Researcher: The target is an ankyrin repeat domain-containing protein from Nocardiaceae: MTEPTPSDLTALRARAAGGDQDAIDELVEQGTVDDLRSLAAAGNSDAVDMLVERAGEREDRDELQRLAAGGSQDAADILEELDG

The starting antibody Fv, with its heavy (H:) and light (L:) chains each numbered sequentially, is: VH: QVQLVQSGAEVKKPGASVKVSCKASGYTFDDDLIHWVRQAPGQRLEWMGDIDFLNGKAGYNQKFKGRVTITRDTSASTAYMELSSLRSEDTAVYYCARSRLFAFASWGQGTLVTVSS VL: DIVMTQSPLSLPVTPGEPASISCRSRQSLLRKNGKTYLAWYLQKPGQSPQLLIYKVSNRASGVPDRFSGSGSGTDFTLKISRVEAEDVGVYYCFQRVGKPLTFGGGTKLEIK

Backbone model:
Amino acid sequence: MTEPTPSDLTALRARAAGGDQDAIDELVEQGTVDDLRSLAAAGNSDAVDMLVERAGEREDRDELQRLAAGGSQDAADILEELDG
Amino acid sequence: QVQLVQSGAEVKKPGASVKVSCKASGYTFDDDLIHWVRQAPGQRLEWMGDIDFLNGKAGYNQKFKGRVTITRDTSASTAYMELSSLRSEDTAVYYCARSRLFAFASWGQGTLVTVSS
Amino acid sequence: DIVMTQSPLSLPVTPGEPASISCRSRQSLLRKNGKTYLAWYLQKPGQSPQLLIYKVSNRASGVPDRFSGSGSGTDFTLKISRVEAEDVGVYYCFQRVGKPLTFGGGTKLEIK
């Protein structure tokens, strides 16, 4: 099995933009933070979970607040837990 | 598929330190969350800590706080775990793992560390 | 620490038959966001662990559909509908809800 290359990510991004769910799932697994942010903005809950996990683990209230303002109920819930 | 390649097996005496490396093969760790997990012979997997490659912040299992240091070298796409003041019960296979979706999606091959007199 | 307890510790199975593995946590793994971060790993003899299931019931990429996960709260189950020889190894449940992150004690699946 050959390892992924930058061109492989480009192909994944193109397929994901076309709605290919397998490509979306693989992009969440292999993509960059920017890919995760794009997927989160489009409503992908796994990408939101990853972003929220990192911010929550570090207690990064600013990032959690940005994610919540962007519509993430998960980020809002985590902020409430941190404030409790 | 991400491949994580770890440094080779080590034999140490009690009281020494060990530093295990974990390098991405054909992939760059720019913004990954990398965890360290160990497994003593016949025992369950035990989480030691992690590092966020984006900002270099590490988190630790309190059991190991004071003895474990997790670092990264972004230019080499390599994470390191150093365990000091080794004891015989630290004999284990040490794994690095890449986190995605609140799970360890990719694992290194493991590094056996043997601590004996 | 969130204690994770698996049963059985050893599970001999005839090939082609189903298998079921239980994982129980000492406290609820349900987060306020309504999600439960419970995963299952398989460690085949002489190999590193590999991810099977994440978030209770989602199969990881490349995992056959004979594997399924279920459960909620403190009770979780991994099922294999038809065990194959390649399924031999130790299965671990894992929580990513509270620190330290913890694994179950393992269930060794063997062919009898």
């Amino acid at each position: 099995m050959t390892e992924p290359t930058p061109s492989d990510l480009t192909a994944l991004r193109a397929r994901a933009a076309g709605g290919d769910q397998d490509a979306i799932d693989e992009l969440v697994e292999q993509g960059t933070v920017d890919d995760l942010r794009s997927l989160a903005a489009a409503g992908n809950s796994d990408a939101v979970d990853m972003l929220v996990e990192r911010a929550g683990e570090r207690e990064d209230r600013d990032e959690l607040q940005r994610l919540a303002a962007g519509g993430s109920q998960d980020a809002a819930d985590i902020l409430e837990e941190l404030d409790g | 598929q991400v491949q994580l390649v770890q440094s080779g097996a080590e034999v140490k005496k009690p009281g020494a330190s060990v530093k295990v490396s974990c390098k991405a093969s054909g992939y760059t760790f720019d913004d990954d969350l990398i965890h360290w997990v160990r497994q003593a012979p016949g025992q369950r997997l035990e989480w030691m800590g992690d590092i966020d490659f984006l900002n270099g912040k590490a988190g630790y299992n309190q059991k190991f706080k004071g003895r474990v240091t997790i670092t990264r070298d972004t230019s080499a796409s390599t994470a390191y775990m150093e365990l000091s003041s080794l004891r015989s019960e630290d004999t284990a296979v040490y794994y690095c793992a890449r986190s995605r979706l609140f799970a360890f999606a990719s694992w290194g091959q493991g590094t056996l560390v043997t601590v004996s007199s | 620490d969130i204690v994770m307890t698996q049963s059985p510790l050893s599970l001999p199975v005839t090939p082609g038959e189903p298998a079921s593995i239980s994982c129980r946590s000492r406290q609820s793994l349900l987060r306020k966001n309504g999600k439960t971060y419970l995963a299952w790993y398989l460690q085949k003899p002489g190999q590193s662990p590999q991810l099977l299931i994440y978030k209770v019931s989602n199969r990881a990429s490349g995992v056959p559909d004979r594997f399924s996960g279920s459960g909620s709260g403190t009770d979780f189950t991994l099922k294999i509908s038809r065990v194959e020889a390649e399924d031999v190894g130790v299965y671990y449940c894992f929580q990513r809800v509270g620190k330290p992150l913890t694994f179950g004690g393992g269930t060794k699946l063997e062919i009898k």

Modeller: Every structure and binding outcome we discuss is a computed prediction, and none comes from an assay.

Researcher: The first design combines H:R100→N and L:R31→A. Target residues take no prefix: H:R100 hydrogen-bonds to the backbone of V28, E29 and G31, rests against E29 and M50, and lies near the like-charged R54. L:R31 forms a salt bridge with E81. Is predicted binding up, down or flat?

Modeller: Flat, so the starting design stays the baseline. Asparagine keeps the packing and the E29 backbone bond, while alanine loses E81. Relief from repulsion by R54 may offset the losses.

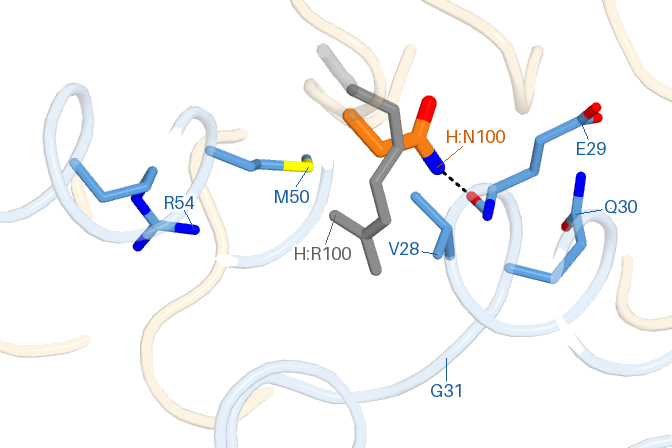
H:R100→N near V28, E29, G31, M50 and R54, with the old side chain gray, the new one orange and target residues blue. Throughout, dashed lines are the polar contacts of just the one model drawn; a bond that most other predictions lack is treated as absent in the text.

Researcher: Take H:F102→L with L:Y37→K. The phenylalanine lies against E53, and the tyrosine has no stable contact. Would one anticipate weaker binding than the baseline's?

Modeller: No, comparable binding is anticipated, and neither swap is kept. The pose shifts, leucine still meets E53, and lysine forms a salt bridge with it. An aromatic ring at H:102 seems dispensable.

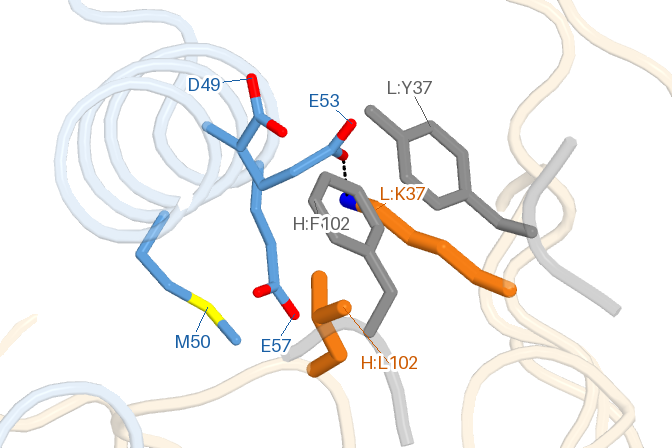
H:F102→L and L:Y37→K with target D49, M50, E53 and E57.

Researcher: H:R100→D and L:R31→P replace the arginines that hold the backbone around E29 and pair with E81, respectively. Do they bring about stronger predicted binding?

Modeller: No, it weakens, and no reliable pose emerges to show contacts. Aspartate near E29 may be repelled, or proline may distort the light-chain loop, but the effects cannot be separated.

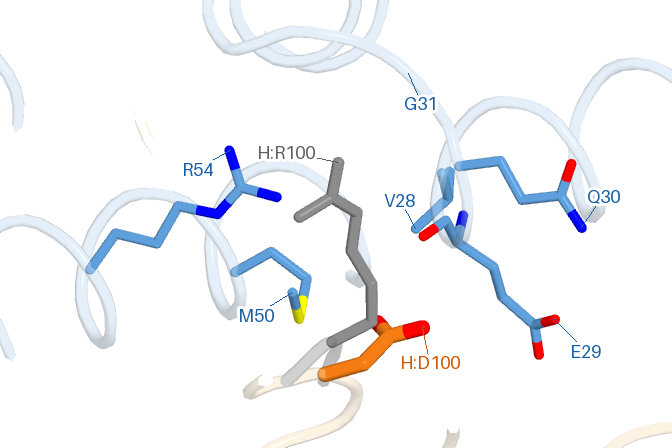
H:R100→D with target V28, E29, G31, M50 and R54.

Researcher: H:L33 only grazes R54 and E57, while L:K55 forms salt bridges with D46 and D49. Up, down or flat: modelled binding after H:L33→G and L:K55→P?

Modeller: Down. The pose is too uncertain to interpret. Glycine removes a side chain and loosens the backbone, while proline removes a charge here and restricts the backbone, so either could be responsible.

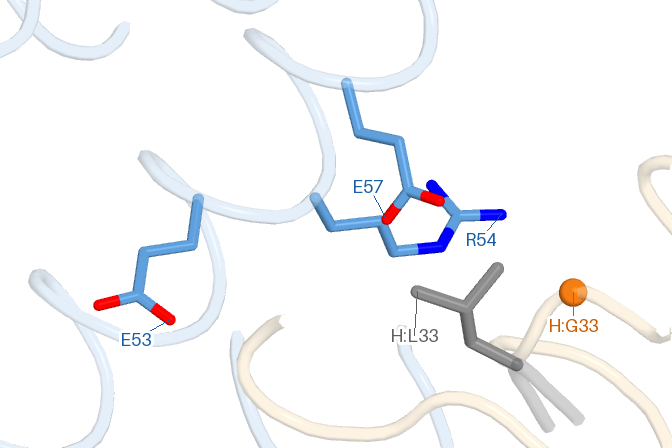
H:L33→G with target E53, R54 and E57.

Researcher: H:S99, in the third heavy-chain loop, just brushes M50. Would one expect H:S99→T to bind less well?

Modeller: No, similar binding is expected, and serine stays. In a shifted pose, threonine brushes E57 and H:L101 settles against E29. There appears to be room for an extra methyl group, but little use for it.

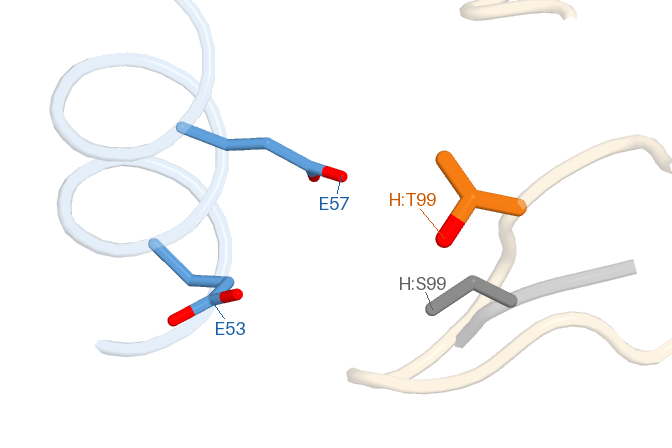
H:S99→T with target E53 and E57.

Researcher: H:D50 has no lasting contact, and L:R96 makes a salt bridge with E57. Does H:D50→I with L:R96→K strengthen predicted binding?

Modeller: No, it matches the baseline, which stands. Isoleucine hardly reaches E57, while lysine lies against it and preserves the bridge. Either positive side chain seems to serve at L:96.

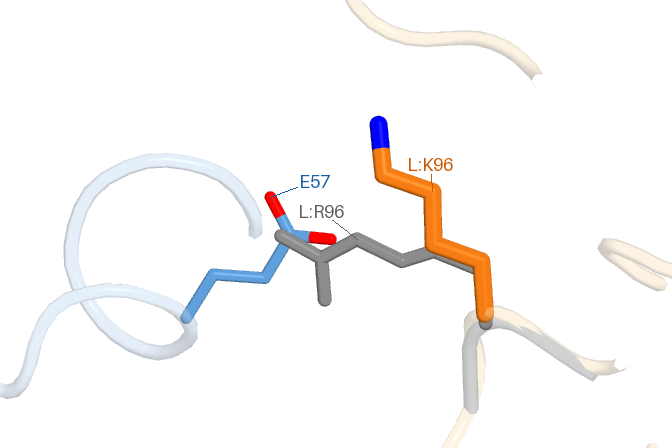
L:R96→K beside target E57, with the old binder laid onto the new pose.

Researcher: L:K99 makes no consistent contact. After L:K99→R, is computed binding up, down or flat?

Modeller: Flat, so the swap is not kept. Arginine forms a salt bridge with E57, and the heavy chain gains packing on E29 and M50, but L:K32 loses E81. Since E57 already pairs with L:R96, another positive partner may add little.

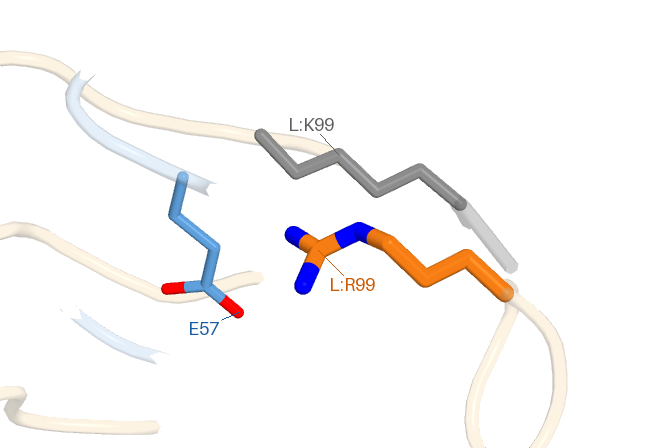
L:K99→R beside target E57.

Researcher: H:D32 is only in glancing contact with R54. Should we anticipate weaker binding from H:D32→G?

Modeller: No, about the same is anticipated, and aspartate remains. Glycine's contact with R54 is just as marginal, suggesting that the side chain contributes little in this pose.

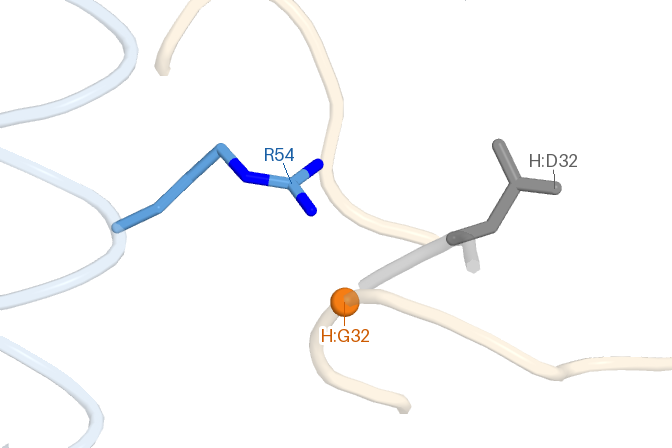
H:D32→G beside target R54.

Researcher: Consider H:L33→I with H:F102→Y. The leucine skims R54 and E57, and the phenylalanine rests on E53. Does the pair bring about stronger binding in the prediction?

Modeller: Yes, stronger binding is predicted, and this becomes the baseline. Isoleucine fits against E57 and R58. Tyrosine covers E53, G56 and E57 and hydrogen-bonds to the E57 backbone. A closer fit along this helix probably helps, though neither swap can take the credit alone.

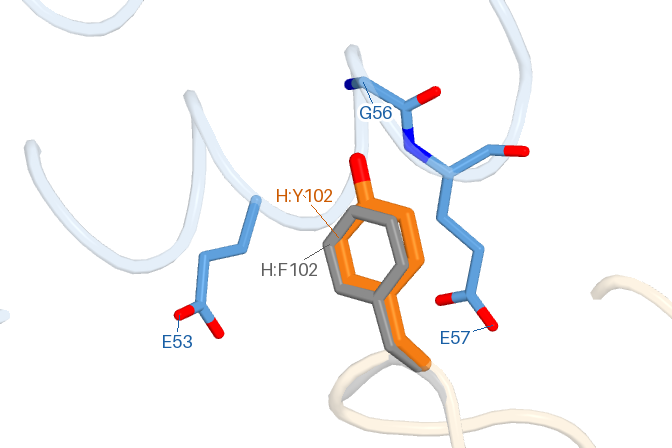
H:F102→Y with target E53, G56 and E57, the old binder laid onto the new pose.

Researcher: H:Y102→M replaces that tyrosine, with its E53, G56 and E57 packing and its backbone bond. Predicted binding: up, down or flat?

Modeller: Up, and methionine joins H:I33 in the baseline. It still lies against E53 and E57, although the hydrogen bond and G56 contact go, as does H:L101's packing on M50. The contacts do not explain the gain. Perhaps a flexible chain fits the glutamates' carbon stems more easily.

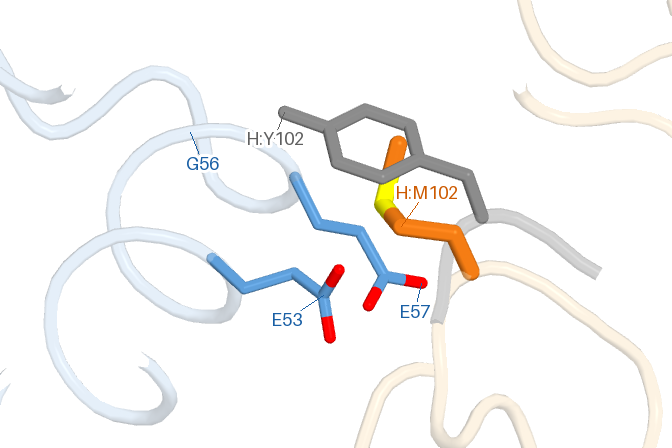
H:Y102→M with target E53, G56 and E57.

Researcher: H:L101 now scarcely reaches M50 and E53. Would one anticipate the H:L101→H design to bind less well than the baseline?

Modeller: No, one would anticipate far better binding, and the swap is carried forward. Histidine rests against E29 and hydrogen-bonds to it. Elsewhere, H:Y27 gains contact with Q30 and H:D32 forms a salt bridge with R54. A polar ring that can donate a hydrogen bond likely suits this acidic patch better than leucine does.

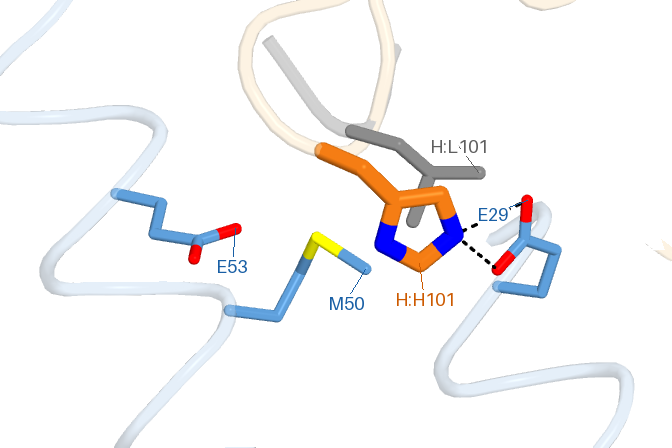
H:L101→H with target E29, M50 and E53.

Researcher: In this baseline, H:S99 hydrogen-bonds to E57. Does H:S99→Y yield stronger modelled binding?

Modeller: No, it weakens sharply. Tyrosine only grazes E57, and the pose shifts, bringing H:D50 near the like-charged E57 and breaking the salt bridge from H:D31 to R54. Since threonine is tolerated in the starting design, the ring's bulk is the likely problem.

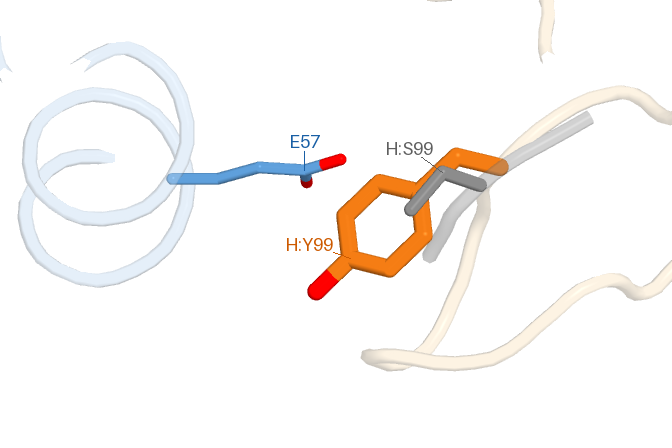
H:S99→Y beside target E57.

Researcher: H:I33 sits against E57 and R58. Up, down or flat: predicted binding after H:I33→H?

Modeller: Far down. Histidine touches the same residues, but H:D31 loses its backbone hydrogen bond to R58, and L:N33 loses D74 and I78. The polar ring may fit less well than a branched aliphatic chain, unsettling other parts of the interface.

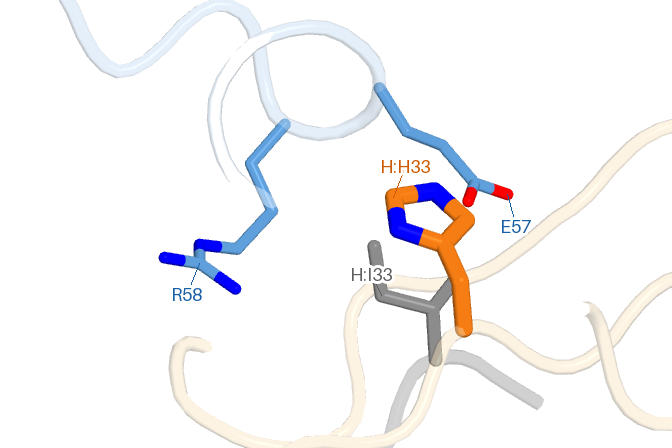
H:I33→H with target E57 and R58.

Researcher: H:H101 packs and hydrogen-bonds with E29, while H:A105 has no stable contact here. Would one expect weaker binding from H:H101→N with H:A105→V?

Modeller: Yes, much weaker binding is expected. Asparagine merely skims E29, M50 and E53, valine brushes E3, and H:Y27 comes away from D8, L9 and Q30. Losing histidine's hold on E29 is a plausible cause, although valine may contribute.

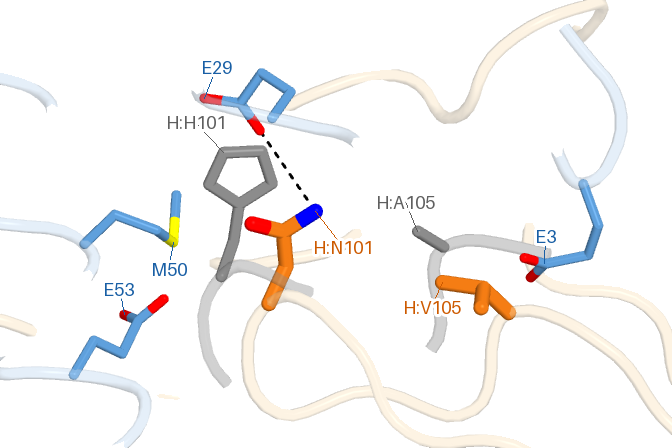
H:H101→N and H:A105→V with target E3, E29, M50 and E53.

Researcher: H:D52, in the second heavy-chain loop, lies against R58 and forms a salt bridge with it. Does H:D52→Y bring about stronger computed binding?

Modeller: No, it weakens. Tyrosine keeps the packing without the charge pairing. H:Y27 also loses D8, and the hydrogen bonds from H:D31 to R58 and from H:R98 to the Q30 backbone disappear. R58 appears to prefer an acidic partner here.

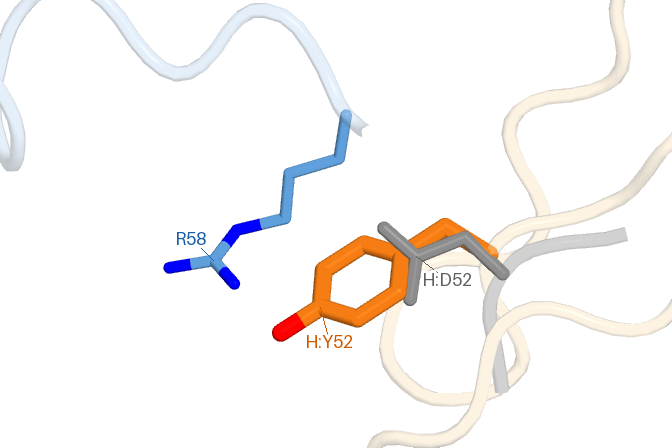
H:D52→Y beside target R58.

Researcher: H:S99 has its hydrogen bond to E57, and L:K55 now pairs with E53. With H:S99→D and L:K55→E, is predicted binding up, down or flat?

Modeller: Down by a large margin. Neither new residue holds a contact, and the hydrogen bonds from H:H35 to E57 and from L:N33 to D74 are lost. Each swap puts negative charge where the binder faces a glutamate, so repulsion is likely, but their shares are unknown.

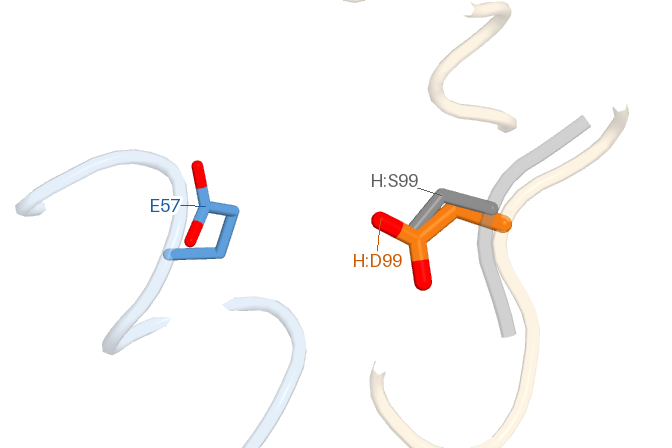
H:S99→D beside target E57.

Researcher: H:G26 lightly touches S7, and H:Y27 rests on D8, L9 and Q30. Would one anticipate poorer binding with H:G26→L and H:Y27→T?

Modeller: No, comparable binding is anticipated, and the baseline is unchanged. Leucine brushes T5, S7 and D8, and threonine just reaches L9. The tyrosine's packing seems dispensable, unless leucine makes up for it.

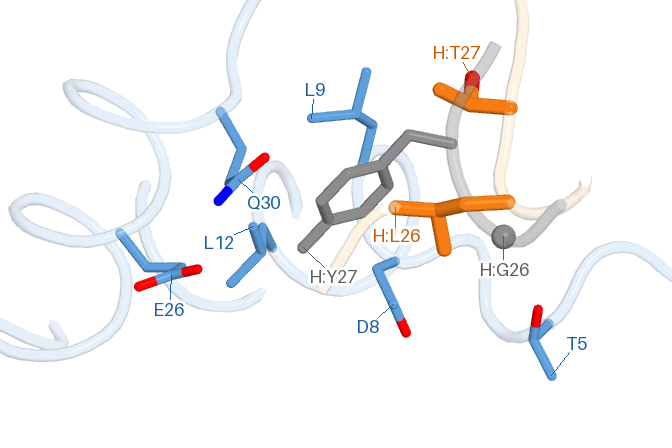
H:G26→L and H:Y27→T with target T5, D8, L9, L12, E26 and Q30.

Researcher: H:D31 lies against T32 and V33, hydrogen-bonds to the V33 backbone and forms a salt bridge with R54. Its own backbone bonds to R54 and R58. Does H:D31→Y strengthen predicted binding?

Modeller: No, it weakens greatly. In a shifted pose, tyrosine meets V33, L36, L51 and R54, bonds to the M50 backbone and keeps the backbone bond to R54. However, neither H:31 nor H:D32 now forms a salt bridge with R54. The new packing apparently cannot replace the small acid's polar network.

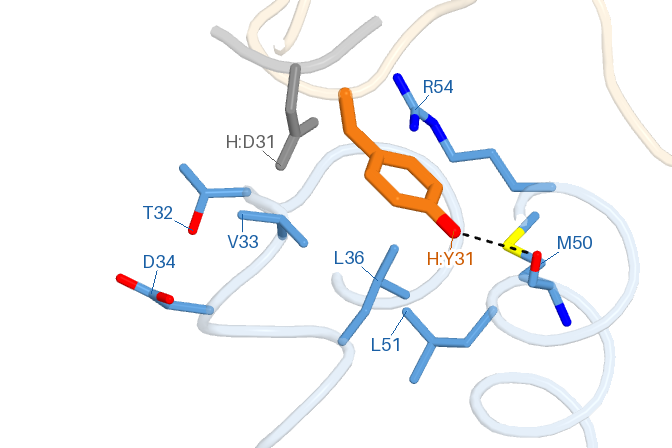
H:D31→Y with target T32, V33, L36, M50, L51 and R54.

Researcher: Which design comes out best overall?

Modeller: The one carrying H:L33→I, H:L101→H and H:F102→M. It is predicted to bind far better than the start, with a confidently modelled interface: VH: QVQLVQSGAEVKKPGASVKVSCKASGYTFDDDIIHWVRQAPGQRLEWMGDIDFLNGKAGYNQKFKGRVTITRDTSASTAYMELSSLRSEDTAVYYCARSRHMAFASWGQGTLVTVSS VL: DIVMTQSPLSLPVTPGEPASISCRSRQSLLRKNGKTYLAWYLQKPGQSPQLLIYKVSNRASGVPDRFSGSGSGTDFTLKISRVEAEDVGVYYCFQRVGKPLTFGGGTKLEIK

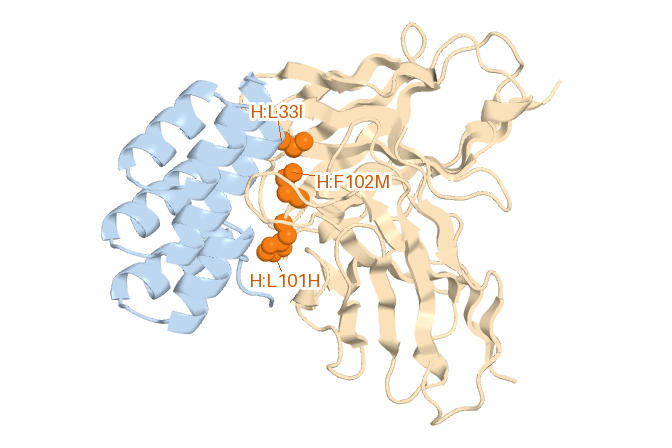
The whole final complex, with the target pale blue, the binder pale orange and side chains that differ from the start as orange spheres.

Researcher: What does this target want from a binder?

Modeller: The predictions favor acids facing R54 and R58, especially aspartate at H:31 and H:52, and histidine at H:101 to hydrogen-bond with E29. Along the helix bearing E53, E57 and R58, they favor nonaromatic hydrophobic packing from isoleucine at H:33 and methionine at H:102, with a small hydroxyl side chain at H:99. Positive residues at L:31, L:35, L:55 and L:96 meet E81, D74, E53 and E57, respectively, although their individual worth is not isolated.

They disfavor tyrosine at H:31, H:52 or H:99 and histidine at H:33. Paired swaps also suggest, less firmly, avoiding new acids facing the target's glutamates, prolines in the light chain's contact loops, glycine at H:33 and asparagine at H:101. Extra salt bridges to E53 or E57 bring no clear predicted gain, so fit and preserving the existing polar network appear to matter more than adding contacts.